# Tuning a minibinder against an Aphanomyces Longin domain

The starting design was a 64-residue minibinder, modelled against a CCZ1/INTU/HSP4 first Longin domain-containing protein from Aphanomyces.

Target sequence: MDTVSVMLCCLGCRRQSRRTSVLHAHFDGIDAVYPGTVFVCLIDSRDEIVAQKASIDSTSVHLLRPDELPNVISTLRRSVALFAGTLLQYDTTVQPRPNHVVHIKGERHLFSSYGLPDHHVLAFYTVMSSDALASWDCAAADVRLESILLDLSRLLSPT

Starting binder: MKKKLKYYTKEEIFKMLAGSKDPDAQELTELLKKYLKIFAGTDDEEEVEKKNIYIYMALEVLEN

Modelled complex:
């Protein structure tokens, strides 16, 4: 391996490390908006996990493993596109490009998925009681998460 | 103009799609059912219904 090849490998490692470091820095902020967050990941345009952080103590048998998330996210992108295309026939205020904000409330967990620039997705799981899920205000949480989404968006936008 | 998110529940989405012969609407219906099964952890439709899995999708709209 020559010197140039070693330097290019090191630059690639630093880019991967930067996305991981930024995600890790925001984990506590996500948990503050979504108390009980147990797993956070960033998925790229190829549906590959490029950064992740987990709490050690996930106890839910219904949580998806990290290796299952790319397929779920790929089909969620398809679902949002299909829904936007269908809804445009009925509601002219809807934007033609897909906007990816999806929340799925299970029995004891909340799965949240947010679209980001360059076709990235922020996805995470939060363990919540049934009472907390029943009263959870997804729209208010989206607003509270805005600063984190903006920081991630700046990282992912080239200019 | 301001961007705004408009939220749709699975019940609202299924109601819009009900009885449609449009292949895209039929595909969306099947994808949503798949998510309910994945997040319920079972393919048994009676058990999926008992677990009360809720889906919220949001789309960006233009606000006047």

The binder's second strand ran alongside a target strand, with Y54, Y56 and A58 making backbone hydrogen bonds to the target's K105, H103 and V101. Its second helix lay against the target helix bearing T75, R78, S79 and L82. Hydrophobic side chains from across the binder (Y8, I13, L28, M57 and L59) gathered around the target's F83.

All the structures and effects on binding described here came from computational prediction, with no laboratory measurement. Each mutant was made from the best design so far, called the parent.

## 1. L28I+E60G

This pair was predicted to weaken affinity for the target. Binder L28 had touched the target's S79, L82 and F83, whereas isoleucine met R78 and S79. G60 traded glutamate's contact with target N99 for a backbone hydrogen bond to R97. Binder Y8 also left F83, so poorer burial of that ring is a plausible cause, though neither substitution was tried alone.

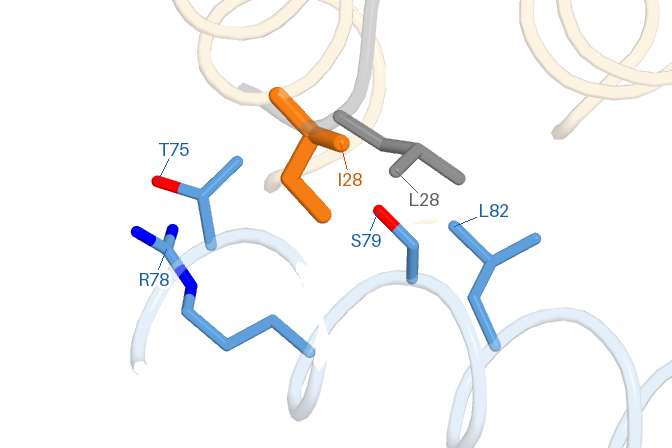
L28I near target T75, R78, S79 and L82, with the old binder laid onto the new pose, the old side chain gray, the new one orange and target residues blue. In every panel, a dashed line is a polar contact in that particular model; the description keeps to bonds found in a majority of the models.

## 2. M16T+E27W

Applied to the parent, M16T+E27W disfavored binding in the model. Binder position 16 moved from the target's L87 to F83 and T86. Tryptophan at 27 rested against target R78 but could not reproduce glutamate's salt bridge. Binder D24 picked up a bridge to R78 instead, so the cost may lie partly in packing, since binder L28 lost touch with S79 and F83.

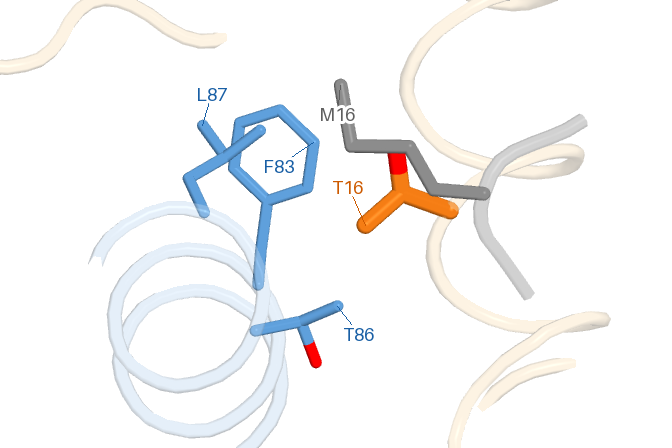
M16T near target F83, T86 and L87, with the old binder laid onto the new pose.

## 3. I13R+E27T

If tested, I13R+E27T would be expected to come out far behind the parent. Binder I13 had leaned on the target's F83, and E27 had paired with R78. The mutant could not be placed reliably, so its contacts are unknown. Putting a charge into a hydrophobic cluster and removing a salt bridge could each have contributed.

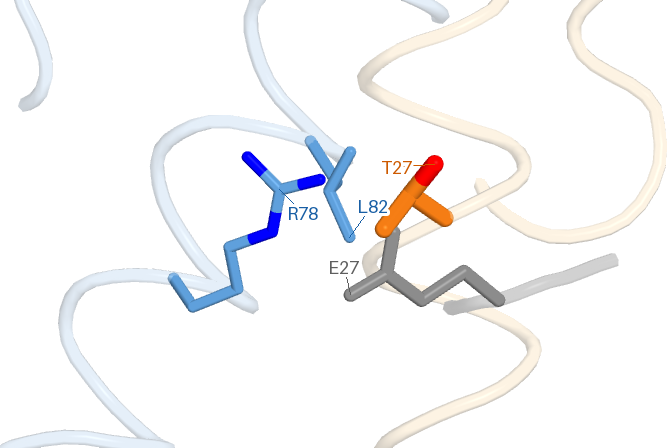
E27T near target R78 and L82, with the mutant laid onto the parent's pose.

## 4. Y54Q

Y54Q improved predicted affinity, and this mutant became the parent. Like tyrosine, glutamine lay against the target's K105 and shared a backbone hydrogen bond with it. A flexible polar side chain may suit a lysine neighbor, but the unchanged contacts do not explain the gain.

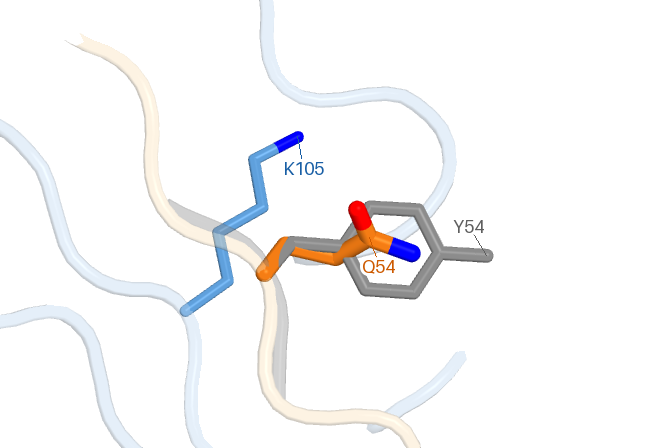
Y54Q beside target K105.

## 5. I38M

On the new parent, I38M was computed to be binding-neutral and was not kept. Both isoleucine and methionine reached from the binder's second helix to L64 in a target loop. That contact apparently accepted either a branched or a linear hydrophobic side chain.

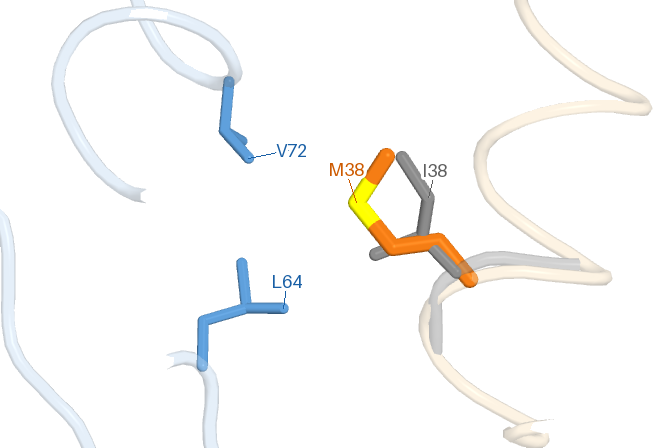
I38M near target L64 and V72.

## 6. K51R+V61W

The prediction put K51R+V61W far behind the parent. Arginine preserved lysine's salt bridge to the target's E107. Binder V61 had sat against target T93 and V94, while the much larger tryptophan reached L87, V94 and P96, and binder K6 lost its salt bridge to target D91. Crowding by tryptophan seems the likelier cause, although it was not tried separately.

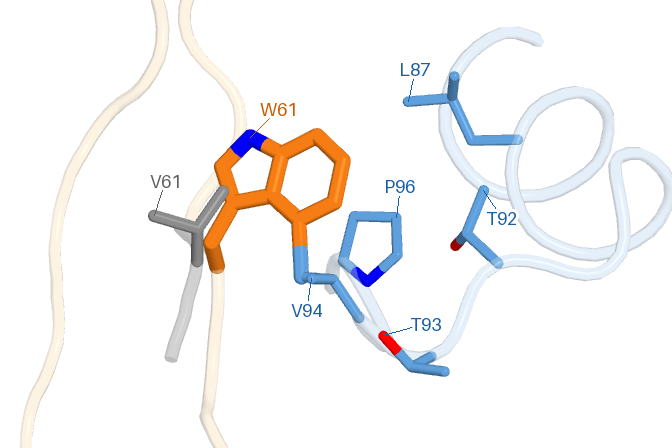
V61W among target L87, T93, V94 and P96.

## 7. E60I

E60I left predicted affinity as it was, and the parent stayed. In that parent, binder E60 touched the target's Q95 and made a backbone hydrogen bond to it. Isoleucine settled against target N99 instead, suggesting that neither the negative charge nor that particular bond was essential.

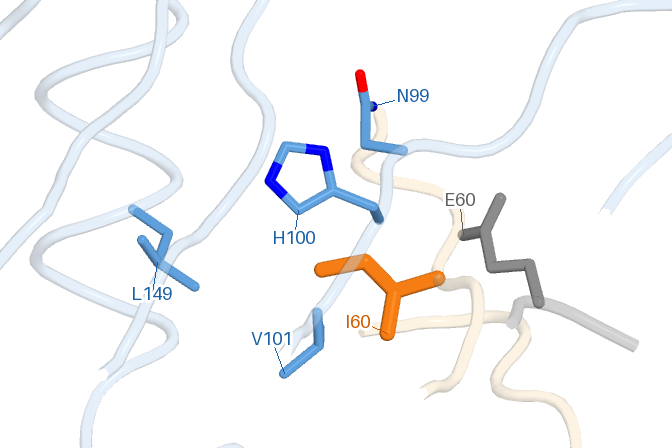
E60I near target N99, H100, V101 and L149, with the old binder laid onto the new pose.

## 8. D24S+L59I

Together, D24S+L59I disfavored binding in the model. Serine only grazed the target's L82, where aspartate had rested. Binder L59 had fitted against target F83, A84 and L87, whereas isoleucine kept F83 and otherwise turned to P96. Branching closer to the backbone may fit this helical surface less well, but the loss at 24 could also matter.

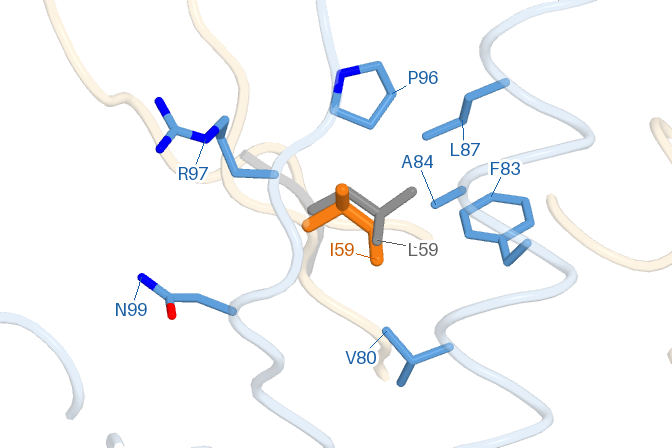
L59I among target residues including F83, A84, L87 and P96.

## 9. A58G+V61A

In a test, A58G+V61A would be expected to finish level with the parent, and it was not kept. Glycine gave up side-chain contact with the target's V101 but retained the backbone hydrogen bond. Alanine at 61 still reached target T93 and V94. These positions seemed to need little bulk, though a new hydrogen bond from binder Y7 to target H103 may have compensated.

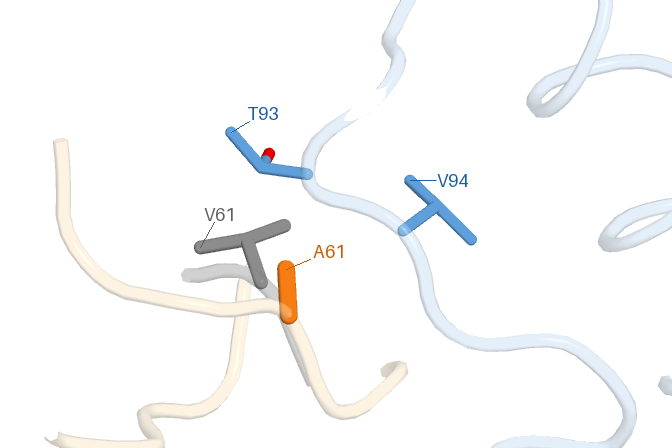
V61A beside target T93 and V94.

## 10. Y8E+D22E

Y8E+D22E weakened predicted affinity. Binder Y8 had covered the target's F83 and L87, while glutamate reached only F83. At 22, a glancing contact with target Q89 gave way to no consistent contact. Replacing an aromatic ring with a charge beside a hydrophobic patch is the more obvious liability, but the pairing leaves that unproven.

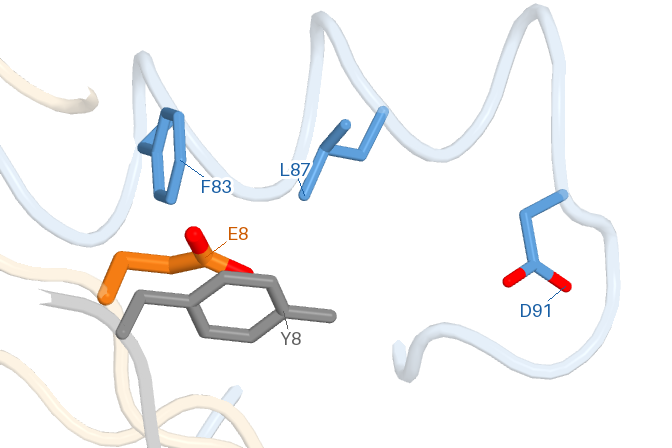
Y8E near target F83, L87 and D91.

## 11. Y35L+L62F

Applied to the parent, Y35L+L62F was predicted to favor binding, and both substitutions were carried forward. Leucine at 35 stayed against the target's T75 and L76 while giving up tyrosine's hydrogen bonds to that helix. Nearby, binder K34 gained hydrogen bonds to target N71 and T75, so the smaller side chain may have let the helices settle together differently. At 62, the backbone hydrogen bond moved from target T93 to Q95, and the packing moved from Q95 to R97.

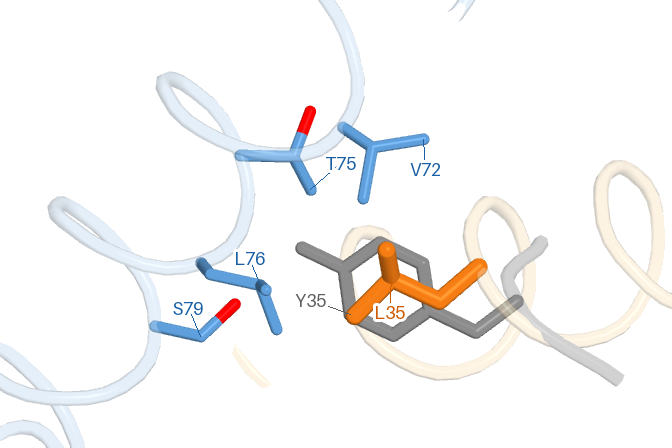
Y35L against target V72, T75, L76 and S79.

## 12. F62L

The reversion F62L came out level with the parent in the prediction, so F62 stayed. Leucine returned to its backbone bond with the target's T93 and its contact with Q95. Because this mutant retained Y35L and did about as well without phenylalanine, the preceding gain probably came mainly from Y35L.

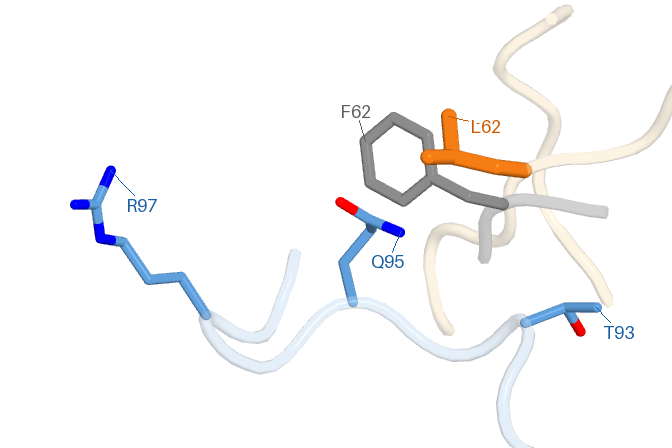
F62L near target T93, Q95 and R97.

## 13. M57I

M57I left modelled affinity about the same and was not adopted. Methionine had reached the target's S79, V80, F83 and V102, while the shorter isoleucine held only F83 and V102. Spanning the target's helix and strand through those residues was apparently enough.

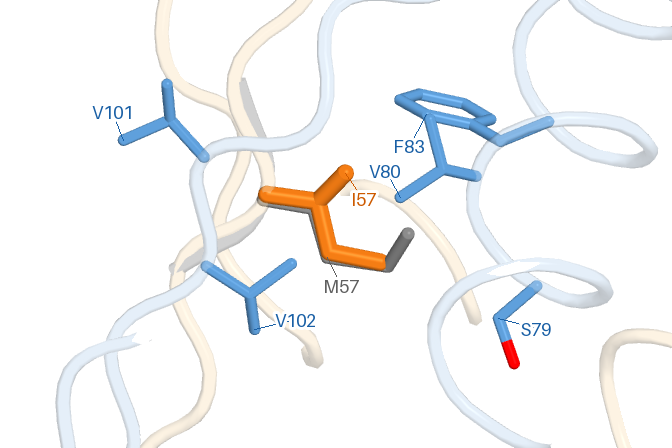
M57I among target S79, V80, F83 and V102.

## 14. I55K

I55K strongly disfavored predicted binding. Isoleucine had nestled against the target's I104, but lysine merely brushed K105, and the binder shifted its pose. Binder Y7 lost its hydrogen bond to target D142, and Y8 left F83. The likely reason is that this hydrophobic site could not accommodate a charged side chain.

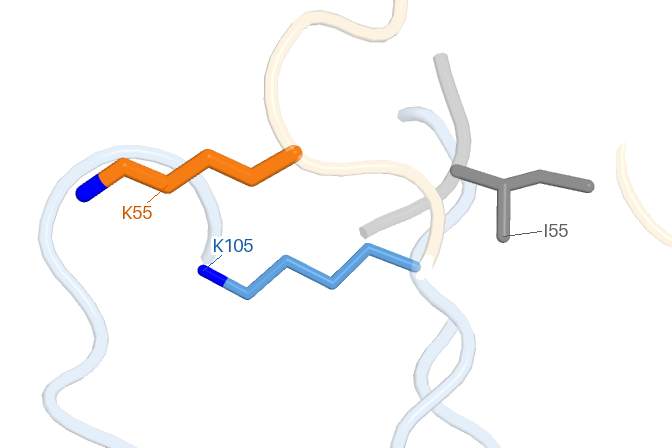
I55K near target K105, with the old binder laid onto the new pose.

## 15. M57I+F62L

If tested, M57I+F62L would be expected to match the parent, which remained in place. I57 again held the target's F83 and V102 while releasing S79 and V80. L62 touched target Q95 without the backbone bond that F62 had made. Each substitution had been tolerated alone, and combining them exposed no clear cost.

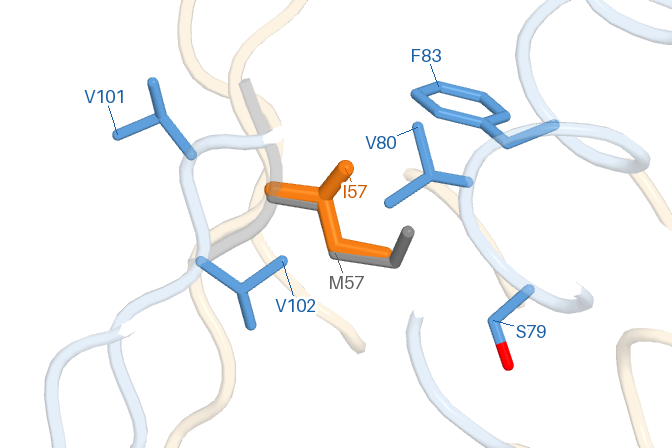
M57I in the double mutant, near target S79, V80, F83 and V102.

## 16. L31N

L31N made no clear difference to predicted affinity and was not kept. Leucine had lain against the target's T75 and R78. Asparagine kept T75 and formed a hydrogen bond to S79. On this polar stretch of the target helix, that bond may have offset the lost packing.

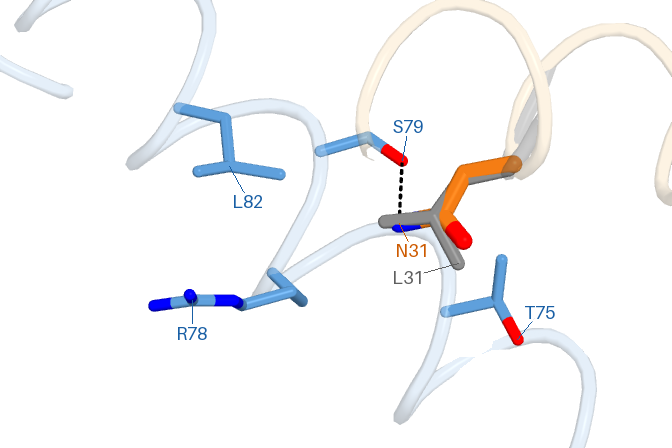
L31N near target T75, R78, S79 and L82.

## 17. F39I+A40I

Applied to the parent, F39I+A40I was computed to disfavor binding. The binder's F39 ring had spanned target L64, V72, I104 and F111, whereas isoleucine reached only L64 and I104. Position 40 made no lasting target contact in either form. An underfilled pocket is the simplest reading, though A40I might have affected the binder's own fold.

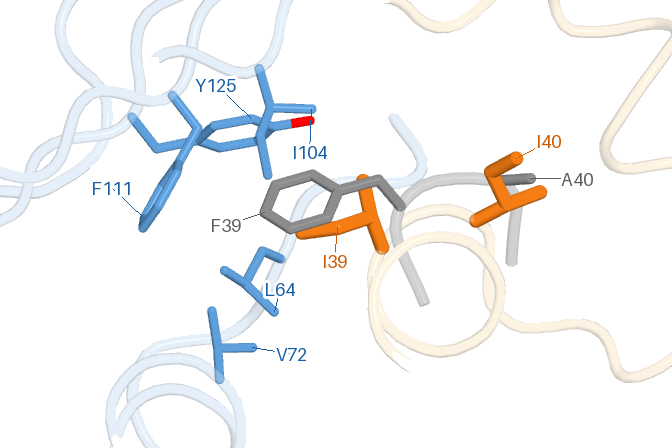
F39I and A40I, shown with target L64, V72, I104, F111 and Y125.

## The final design

The best design was mutant 11, carrying Y35L+Y54Q+L62F relative to the start. It was predicted to bind far better than the starting design, with a confidently modelled interface.

Final binder: MKKKLKYYTKEEIFKMLAGSKDPDAQELTELLKKLLKIFAGTDDEEEVEKKNIQIYMALEVFEN

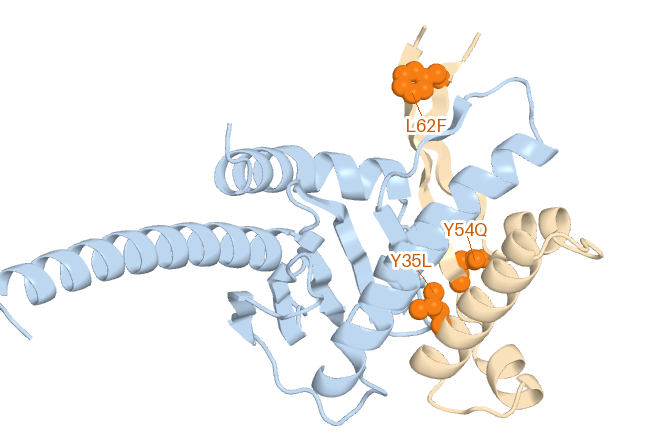
The final complex, with the target pale blue, the binder pale orange and the Y35L, Y54Q and L62F side chains as orange spheres.

## What this target wants from a binder

The predictions favor a binder strand whose backbone pairs with the target's V101, H103 and K105, supported by hydrophobic packing. Binder Y8, I13, L28, M57 and L59 surrounded the target's F83, with M16 helping to cover L87. Near target I104, the preference was for a large aromatic at binder position 39 and an aliphatic side chain at 55.

Along the target helix, the models favor leucine over tyrosine at binder position 35, and the best design kept E27 paired with target R78. On the paired strand, they favor glutamine over tyrosine at 54. There was room for leucine or asparagine at 31, isoleucine or methionine at 38 and 57, glutamate or isoleucine at 60, small residues at 58 and 61, and leucine or phenylalanine at 62.

The clearest thing the predictions advise against is lysine at binder position 55. Less certainly, because the substitutions came in pairs, they also argue against charges at 8 and 13, tryptophan at 61, and isoleucine in place of L28, F39 or L59.